Q: The target is a galaxin-like repeats domain-containing protein from Mytilus: MDKCKGAIAFSFFLLLCTPLIQQSEAAVCGTRWYNPSFKTCCNGVLNTFRQRGCCGTVAYNPDFKTCCNGVLNTFKQRGCCGTVAYNPDFKTCCNGVLNTFKQRACCGTVAYNPSFKRCCHGVFC

The starting minibinder is: SRRELRDALRQYRKRRRYYLRQIARTGRKIAAAGGEDPHLNNDYANHVQEVRDARREYLQERRRILN

Modelled complex:
């Protein structure tokens, strides 16, 4: 069925309706053509499924997974510590090192409770 | 110290309780979906692993504090 644009009816007795063939959207991923309605291009790498996000070369759904510094983590979390997704309610990130307990402060890479210990220029004192 | 031990235990219990709730919630969603949603299955598996990790990491911290 050709698509015709509407016209003001009484001003036009004849409209020439050119056939508008709906062309498949085509895009290039690296050197490959693909239809972006069905596939995803991430940094030149064609992924075989349609997703909303890219983590490096891998397409993924950010509702269910987390990308941390180019590394895809297989679960949704609110924080990144280096490449590792984590829940900040229960753990602490100190200078890219994930600490397994929630603490209020960092001493270098080590999370600690300042009520129990002191930190002097990155070392416990 | 005894304060450190109490704090570690409290944090373990809080984390465990949270992920046990997530296991129950996700399990109900899986049942409602007929067990066919791989994202829900993956979330469930992650929550189970978080409970196991919480216990393991608490026991490691307890050993560190006692030494």
């Amino acid at each position: 069925m050709d698509k015709c644009k509407g016209a003001i009816a009484f001003s036009f007795f004849l409209l020439l309706c050119t056939p508008l063939i709906q062309q498949s959207e085509a895009a290039v991923c690296g050197t490959r053509w693909y239809n972006p309605s069905f596939k995803t291009c991430c940094n030149g790498v064609l992924n075989t499924f349609r997703q909303r996000g890219c983590c490096g070369t891998v397409a993924y759904n950010p509702d269910f997974k987390t990308c941390c510094n180019g590394v895809l983590n297989t679960f949704k979390q609110r924080g990144c510590c280096g490449t590792v997704a984590y829940n900040p309610d229960f753990k602490t990130c100190c200078n890219g090192v994930l600490n397994t307990f929630k603490q209020r402060a960092c001493c270098g890479t080590v999370a600690y409770n300042p009520s129990f210990k002191r930190c002097c220029h990155g070392v416990f004192c | 110290s005894r304060r450190e031990l109490r704090d570690a235990l409290r944090q373990y219990r809080k984390r465990r309780r949270y992920y046990l709730r997530q296991i129950a919630r996700t399990g109900r969603k899986i049942a409602a979906a007929g067990g066919e949603d791989p994202h829900l299955n993956n979330d469930y598996a992650n929550h189970v692993q978080e409970v196991r990790d919480a216990r393991r990491e608490y026991l490691q911290e307890r050993r560190r504090i006692l030494n």

A: Every structure and binding outcome here is a computed prediction, and none comes from an experiment.

Q: The first design swaps histidine 39 to aspartate in the binder's second helix. The starting design can't be placed reliably on the target, so His39 has no dependable contacts. What's the predicted binding outcome?

A: A large improvement, making this the best design so far. The binder now takes up a defined position, with its Asp39 against the target's Phe64. That contact alone hardly explains the gain, since aspartate is no obvious partner for a nonpolar ring. Aspartate often stabilises the start of a helix, and it may be doing so here.

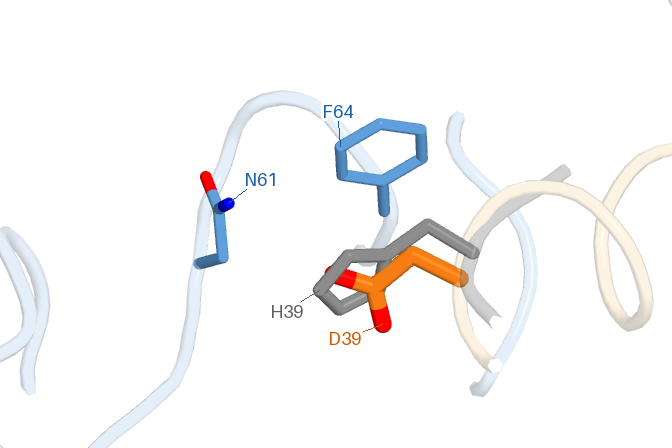
Histidine 39 to aspartate, with the old side chain in gray, the new one in orange and the target's Asn61 and Phe64 in blue. These views use one predicted model apiece and draw its polar contacts as dashes; the discussion ignores those that don't recur across predictions.

Q: What verdict would you give glutamate 4 to glycine together with glutamate 57 to isoleucine? Glu4, in the binder's first helix, rests on the target's Phe116. Glu57, in the second, forms a salt bridge with the target's Lys91 and touches its Thr100.

A: Neutral; predicted binding is flat, and neither swap is kept. Gly4 has no lasting contact, while Ile57 lies against the target's Thr100 and Phe101. The binder's Arg64 also ends up away from the target's similarly charged Lys117. New nonpolar contact and less repulsion may offset the lost salt bridge.

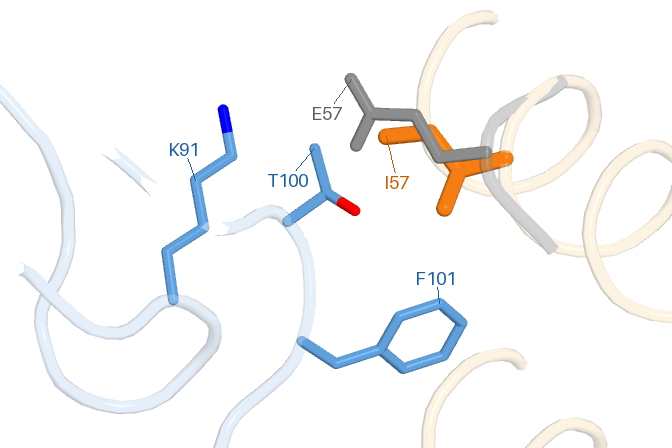
Glutamate 57 to isoleucine, with the target's Lys91, Thr100 and Phe101.

Q: Lys14, in the binder's first helix, leans on the target's Phe90. True or false: swapping lysine 14 to isoleucine loosens predicted binding relative to the best design so far.

A: False; predicted binding is roughly equal, and Lys14 stays. Isoleucine only grazes Phe90, which suggests that close contact from this position matters little.

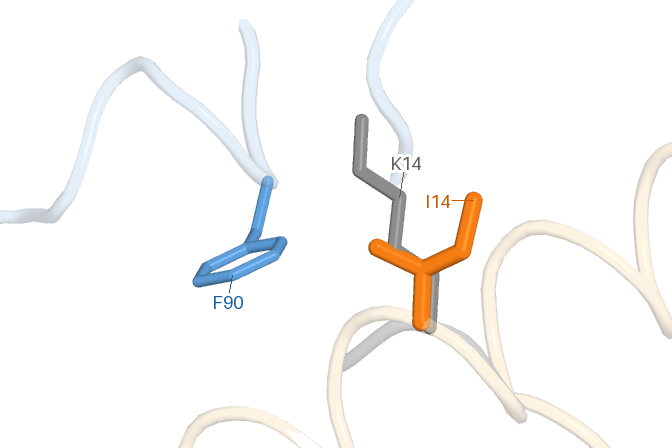
Lysine 14 to isoleucine, beside the target's Phe90.

Q: The binder's Asp43, in the second helix, sits against the target's Phe64. If we swap aspartate 43 to phenylalanine, do we lose affinity?

A: Yes, predicted affinity falls sharply, so the swap is dropped. The new ring meets the target's Phe75 and Lys76 instead of Phe64. It may be too bulky for the space aspartate occupies.

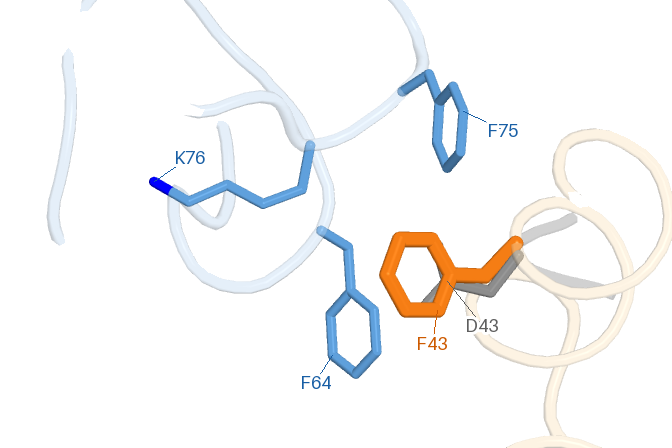
Aspartate 43 to phenylalanine, with the target's Phe64, Phe75 and Lys76.

Q: Arg15, in the binder's first helix, lies on the target's Phe90, near its positive Lys91. His47, in the second helix, touches the target's Phe75. What's the outcome of arginine 15 to alanine plus histidine 47 to asparagine?

A: A large reduction in predicted binding, and neither swap is kept. The binder can no longer be placed with confidence. Shrinking both side chains probably removes support from those rings, though the blame can't be divided between the swaps.

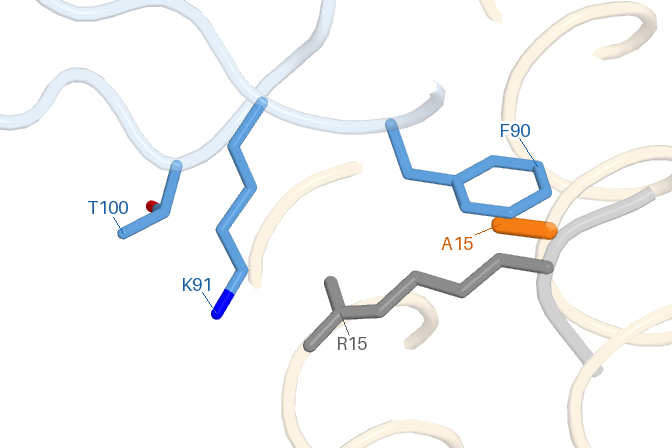
Arginine 15 to alanine, with the target's Phe90, Lys91 and Thr100.

Q: The binder's Arg64, late in the second helix, sits close to the target's Lys117. What verdict would you give arginine 64 to glycine?

A: Favourable; predicted binding goes up, and Gly64 joins Asp39 in the best design so far. Glycine makes no persistent contact with the target, so the likely benefit is relief from repulsion between positive charges.

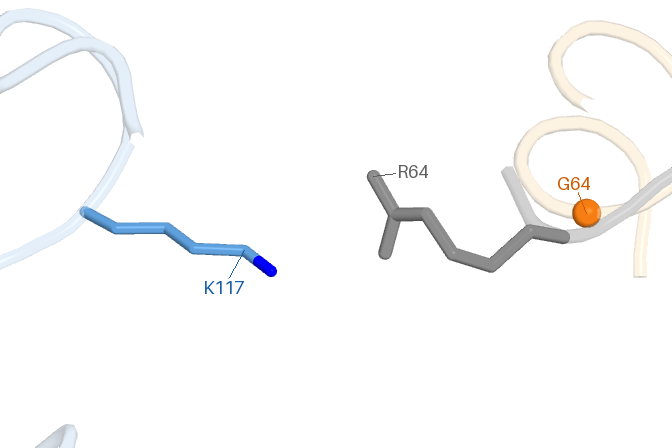
Arginine 64 to glycine, near the target's Lys117.

Q: Now take histidine 47 to tyrosine alone, where the binder's histidine meets the target's Phe75. True or false: this design is expected to bind less tightly than the best design so far.

A: True, much less tightly in the prediction, so His47 stays. Tyrosine still reaches Phe75, but the binder's Leu40 loses touch with the target's Phe64. The larger ring may nudge the helix out of position.

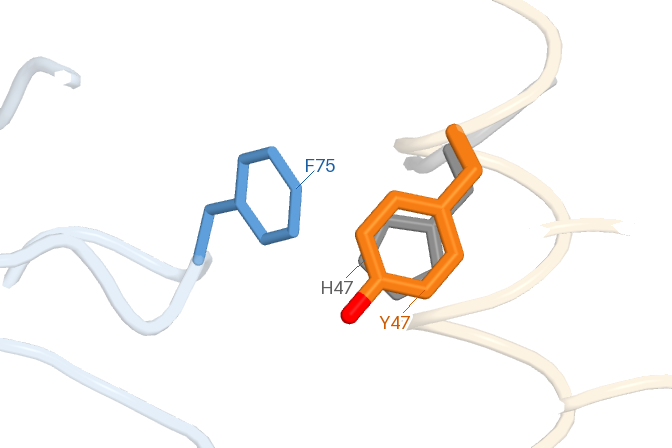
Histidine 47 to tyrosine, beside the target's Phe75.

Q: Neither Gln49 nor Asp53, in the binder's second helix, keeps any regular contact with the target. If we swap glutamine 49 to arginine and aspartate 53 to asparagine, do we lose affinity?

A: No, we are predicted to gain it, and both swaps enter the best design so far. Neither new residue holds on to the target either, so the contacts don't explain the gain, and neither swap can be credited alone.

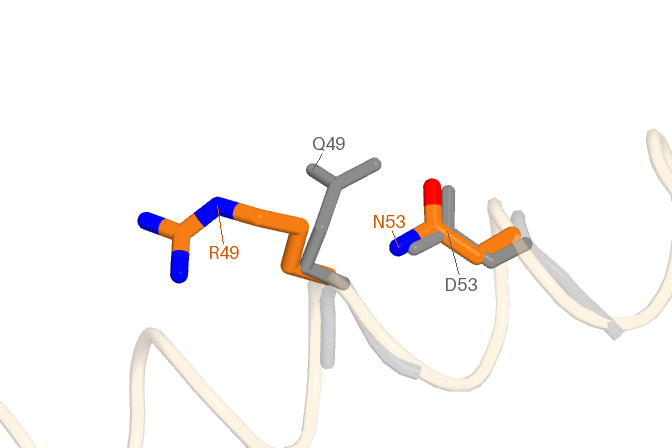
Glutamine 49 to arginine and aspartate 53 to asparagine, with no target residue near enough to be drawn.

Q: The binder's Glu61, in the second helix, rests against the target's Phe101. What's the binding outcome of glutamate 61 to glutamine?

A: No meaningful shift is predicted, and Glu61 stays. Glutamine is about the same size and meets the same ring, so this contact probably depends more on shape than on charge.

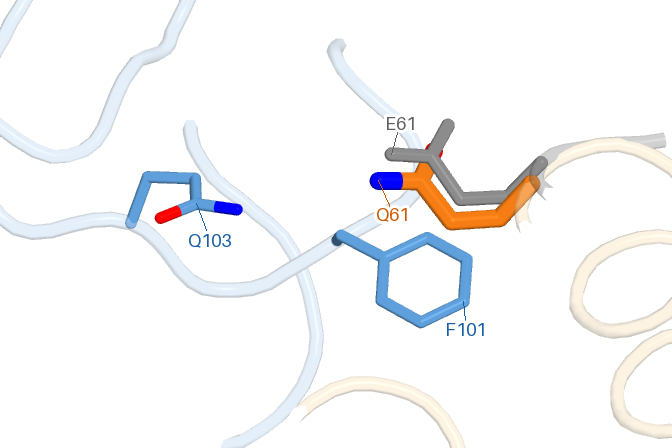
Glutamate 61 to glutamine, with the target's Phe101 and Gln103.

Q: What verdict would you give arginine 15 to glutamate with tyrosine 58 to methionine? The binder's Arg15 lies on the target's Phe90 near Lys91, while Tyr58, in the second helix, just brushes the target's Phe101.

A: Unfavourable; predicted binding goes down steeply, and both swaps are dropped. The binder sits differently, with its Glu15 touching the target's Phe64 and forming a salt bridge with Lys65, and its Met58 skimming the target's Phe75. A negative charge might seem a natural partner for Lys91, but that pairing doesn't appear. The swaps together seem to undermine the earlier arrangement.

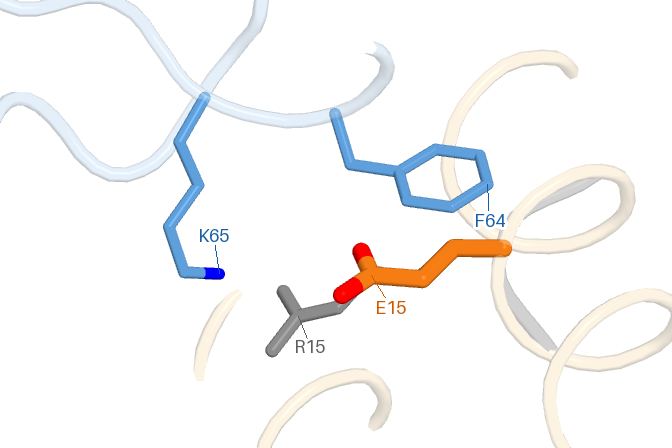
Arginine 15 to glutamate, with the old binder laid onto the new pose beside the target's Phe64 and Lys65.

Q: Consider arginine 15 to methionine, at that same spot by the target's Phe90 and Lys91, plus glutamate 50 to phenylalanine. Glu50, in the binder's second helix, touches the target's Phe75. True or false: predicted binding is looser than in the best design so far.

A: True, it is predicted to bind less tightly, and neither swap is kept. Met15 still meets Phe90, without the charge repulsion, and Phe50 still meets Phe75, but other contacts shift. The binder's Tyr19 moves its hydrogen bond from the target's Asn87 to Gln77. The binder's Ala8 gains contact with the target's Phe101, and its Glu61 hydrogen-bonds to the target's Thr100. Meanwhile the binder's His47 leaves Phe75 and its Glu57 leaves Thr100. The rearrangement apparently costs more than it returns, and either swap could be responsible.

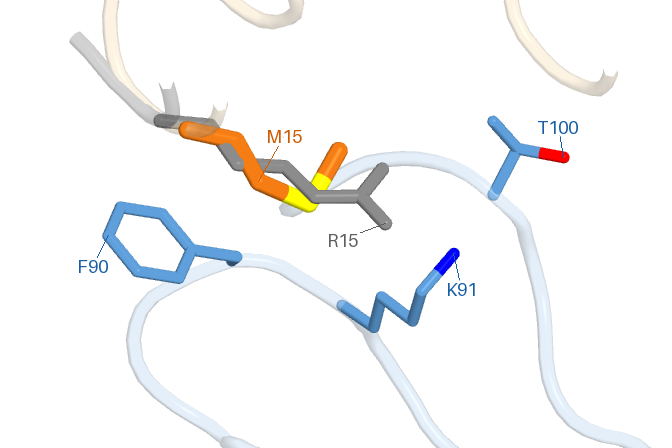
Arginine 15 to methionine, with the target's Phe90, Lys91 and Thr100.

Q: The binder's Asn46, in the second helix, hydrogen-bonds to the backbone of the target's Thr74 and nestles against its Phe75. If we swap asparagine 46 to arginine, do we lose affinity?

A: Yes, computed affinity falls, so Asn46 stays. Arginine touches Phe75 but loses the backbone bond. The binder's His47 and Glu50 also come off Phe75, and its Tyr19 loses the bond to the target's Asn87. The long side chain probably disturbs a close fit.

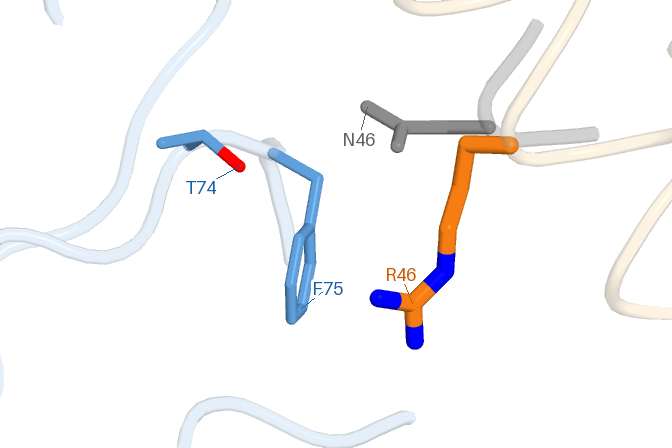
Asparagine 46 to arginine, with the target's Thr74 and Phe75.

Q: Starting from those same contacts with the target's Thr74 and Phe75, what's the binding outcome of asparagine 46 to glutamine?

A: A predicted reduction, and the swap is dropped. Glutamine keeps the backbone bond and the ring contact, and even adds hydrogen bonding to Thr74, so the contacts don't account for the loss. Perhaps the longer, more flexible side chain is harder to hold in place.

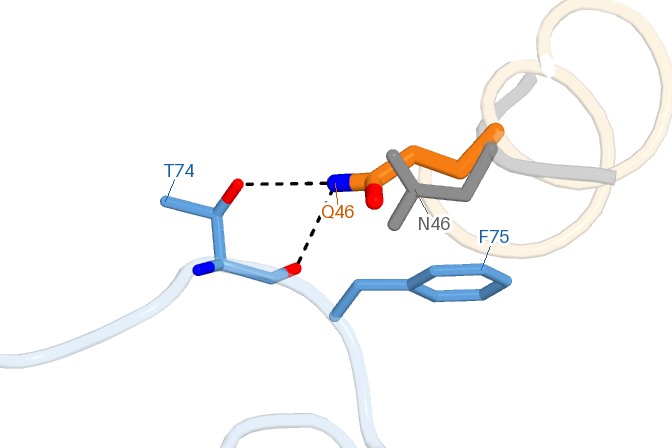
Asparagine 46 to glutamine, with the target's Thr74 and Phe75.

Q: The binder's Leu40, early in the second helix, presses against the target's Phe64. What verdict would you give leucine 40 to tyrosine?

A: Neutral; modelled binding is flat, and Leu40 stays. Tyrosine meets the same ring, suggesting that either side chain supplies enough nonpolar surface.

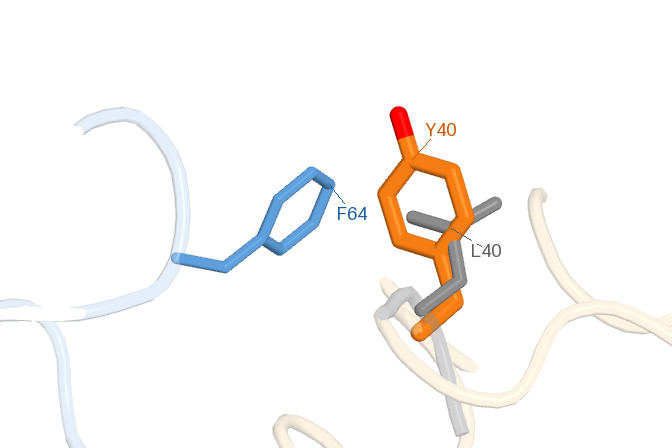
Leucine 40 to tyrosine, beside the target's Phe64.

Q: Nearby, the binder's Asn42 hydrogen-bonds to the backbone of the target's Thr74. True or false: asparagine 42 to histidine gives weaker predicted binding than the best design so far.

A: False; predicted binding is roughly equal, so Asn42 stays. Histidine preserves the backbone bond while adding hydrogen bonding and close contact with Thr74. The backbone bond may be all that is useful here.

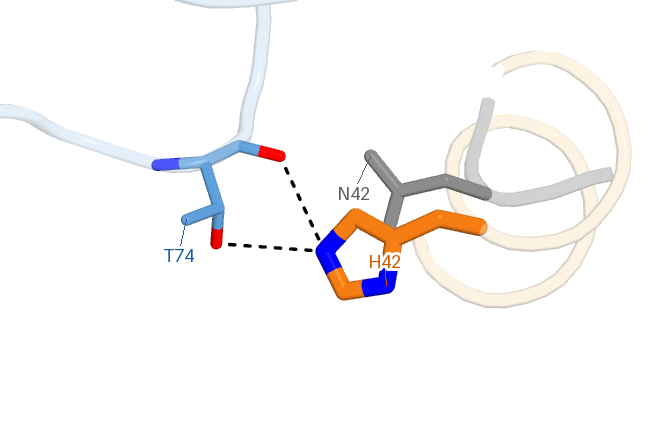
Asparagine 42 to histidine, beside the target's Thr74.

Q: Return to the binder's Asp43, which lies against the target's Phe64. If we swap aspartate 43 to tyrosine, do we lose affinity?

A: Yes, predicted affinity falls, and Asp43 stays. Tyrosine keeps contact with Phe64 and also reaches the target's Phe75. Retaining Phe64 may be why it suffers less than phenylalanine, but both results suggest that this position prefers a small or negatively charged side chain.

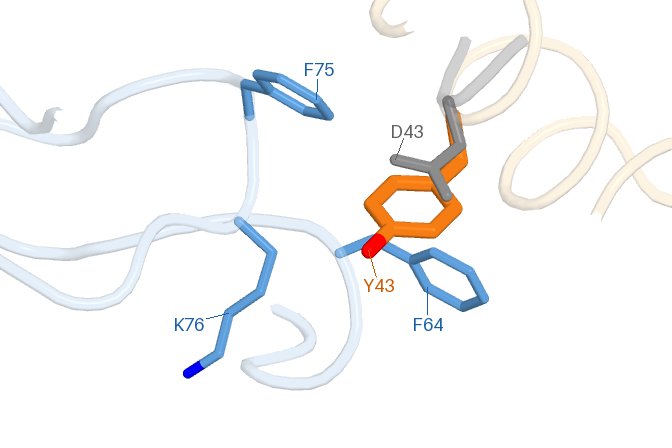
Aspartate 43 to tyrosine, with the target's Phe64, Phe75 and Lys76.

Q: Gln11, in the binder's first helix, lies along the target's Phe101 and Lys102 and hydrogen-bonds to that lysine's backbone. The binder's Asn46 engages the target's Thr74 backbone and Phe75. What's the outcome of glutamine 11 to serine with asparagine 46 to glutamate?

A: A large reduction in predicted binding, and neither swap is kept. Ser11 makes no stable contact, probably because it is too short. Glu46 touches Phe75 and hydrogen-bonds to Thr74, but no longer to its backbone. Losing the backbone bonds plausibly matters, though each swap's share is unknown.

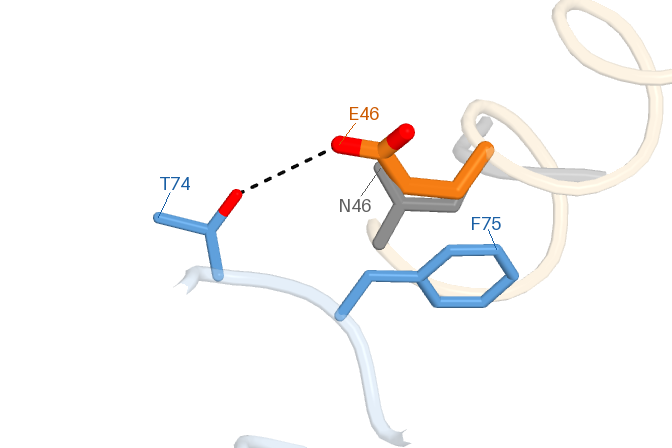
Asparagine 46 to glutamate, with the target's Thr74 and Phe75.

Q: Which design is best overall?

A: The one carrying histidine 39 to aspartate, arginine 64 to glycine, glutamine 49 to arginine and aspartate 53 to asparagine. It is predicted to bind far better than the start, and its interface is modelled with confidence. Its sequence is: SRRELRDALRQYRKRRRYYLRQIARTGRKIAAAGGEDPDLNNDYANHVREVRNARREYLQERRGILN

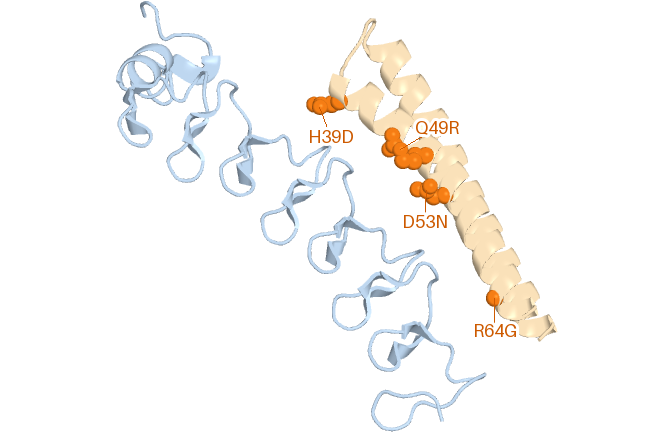
The whole final complex, with the target in pale blue, the binder in pale orange and the side chains that differ from the start as orange spheres.

Q: So what does this target want from a binder?

A: The predictions favour helices that cover the phenylalanines on the target's loops. From the binder's first helix, Arg3 and Glu4 meet the target's Phe116, Gln11 meets Phe101, and Arg15, Tyr18 and Tyr19 meet Phe90. From the second, Asp39, Leu40 and Asp43 cover the target's Phe64, while Asn46, His47 and Glu50 cover Phe75 and Glu61 touches Phe101. Polar links run from the binder's Gln11, Asn42 and Asn46 to the target's backbone, from its Tyr19 to the target's Asn87, and from its Glu57 to the target's Lys91.

On the binder, the predictions favour aspartate at 39 and compact polar side chains around the target's Phe64 and Phe75: aspartate at 43, asparagine at 46 and histidine at 47. They favour glycine over arginine at 64, near the target's Lys117, and Arg49 with Asn53 for reasons that remain unclear. Keeping Gln11 and Arg15 looks prudent, though that evidence comes only from paired swaps. There is latitude for isoleucine at 14, tyrosine at 40, histidine at 42 and glutamine at 61.

They disfavour aromatic rings at 43, longer side chains at 46 and tyrosine at 47. Even on a target so rich in phenylalanine, adding a ring or a hydrogen bond does not by itself improve predicted binding.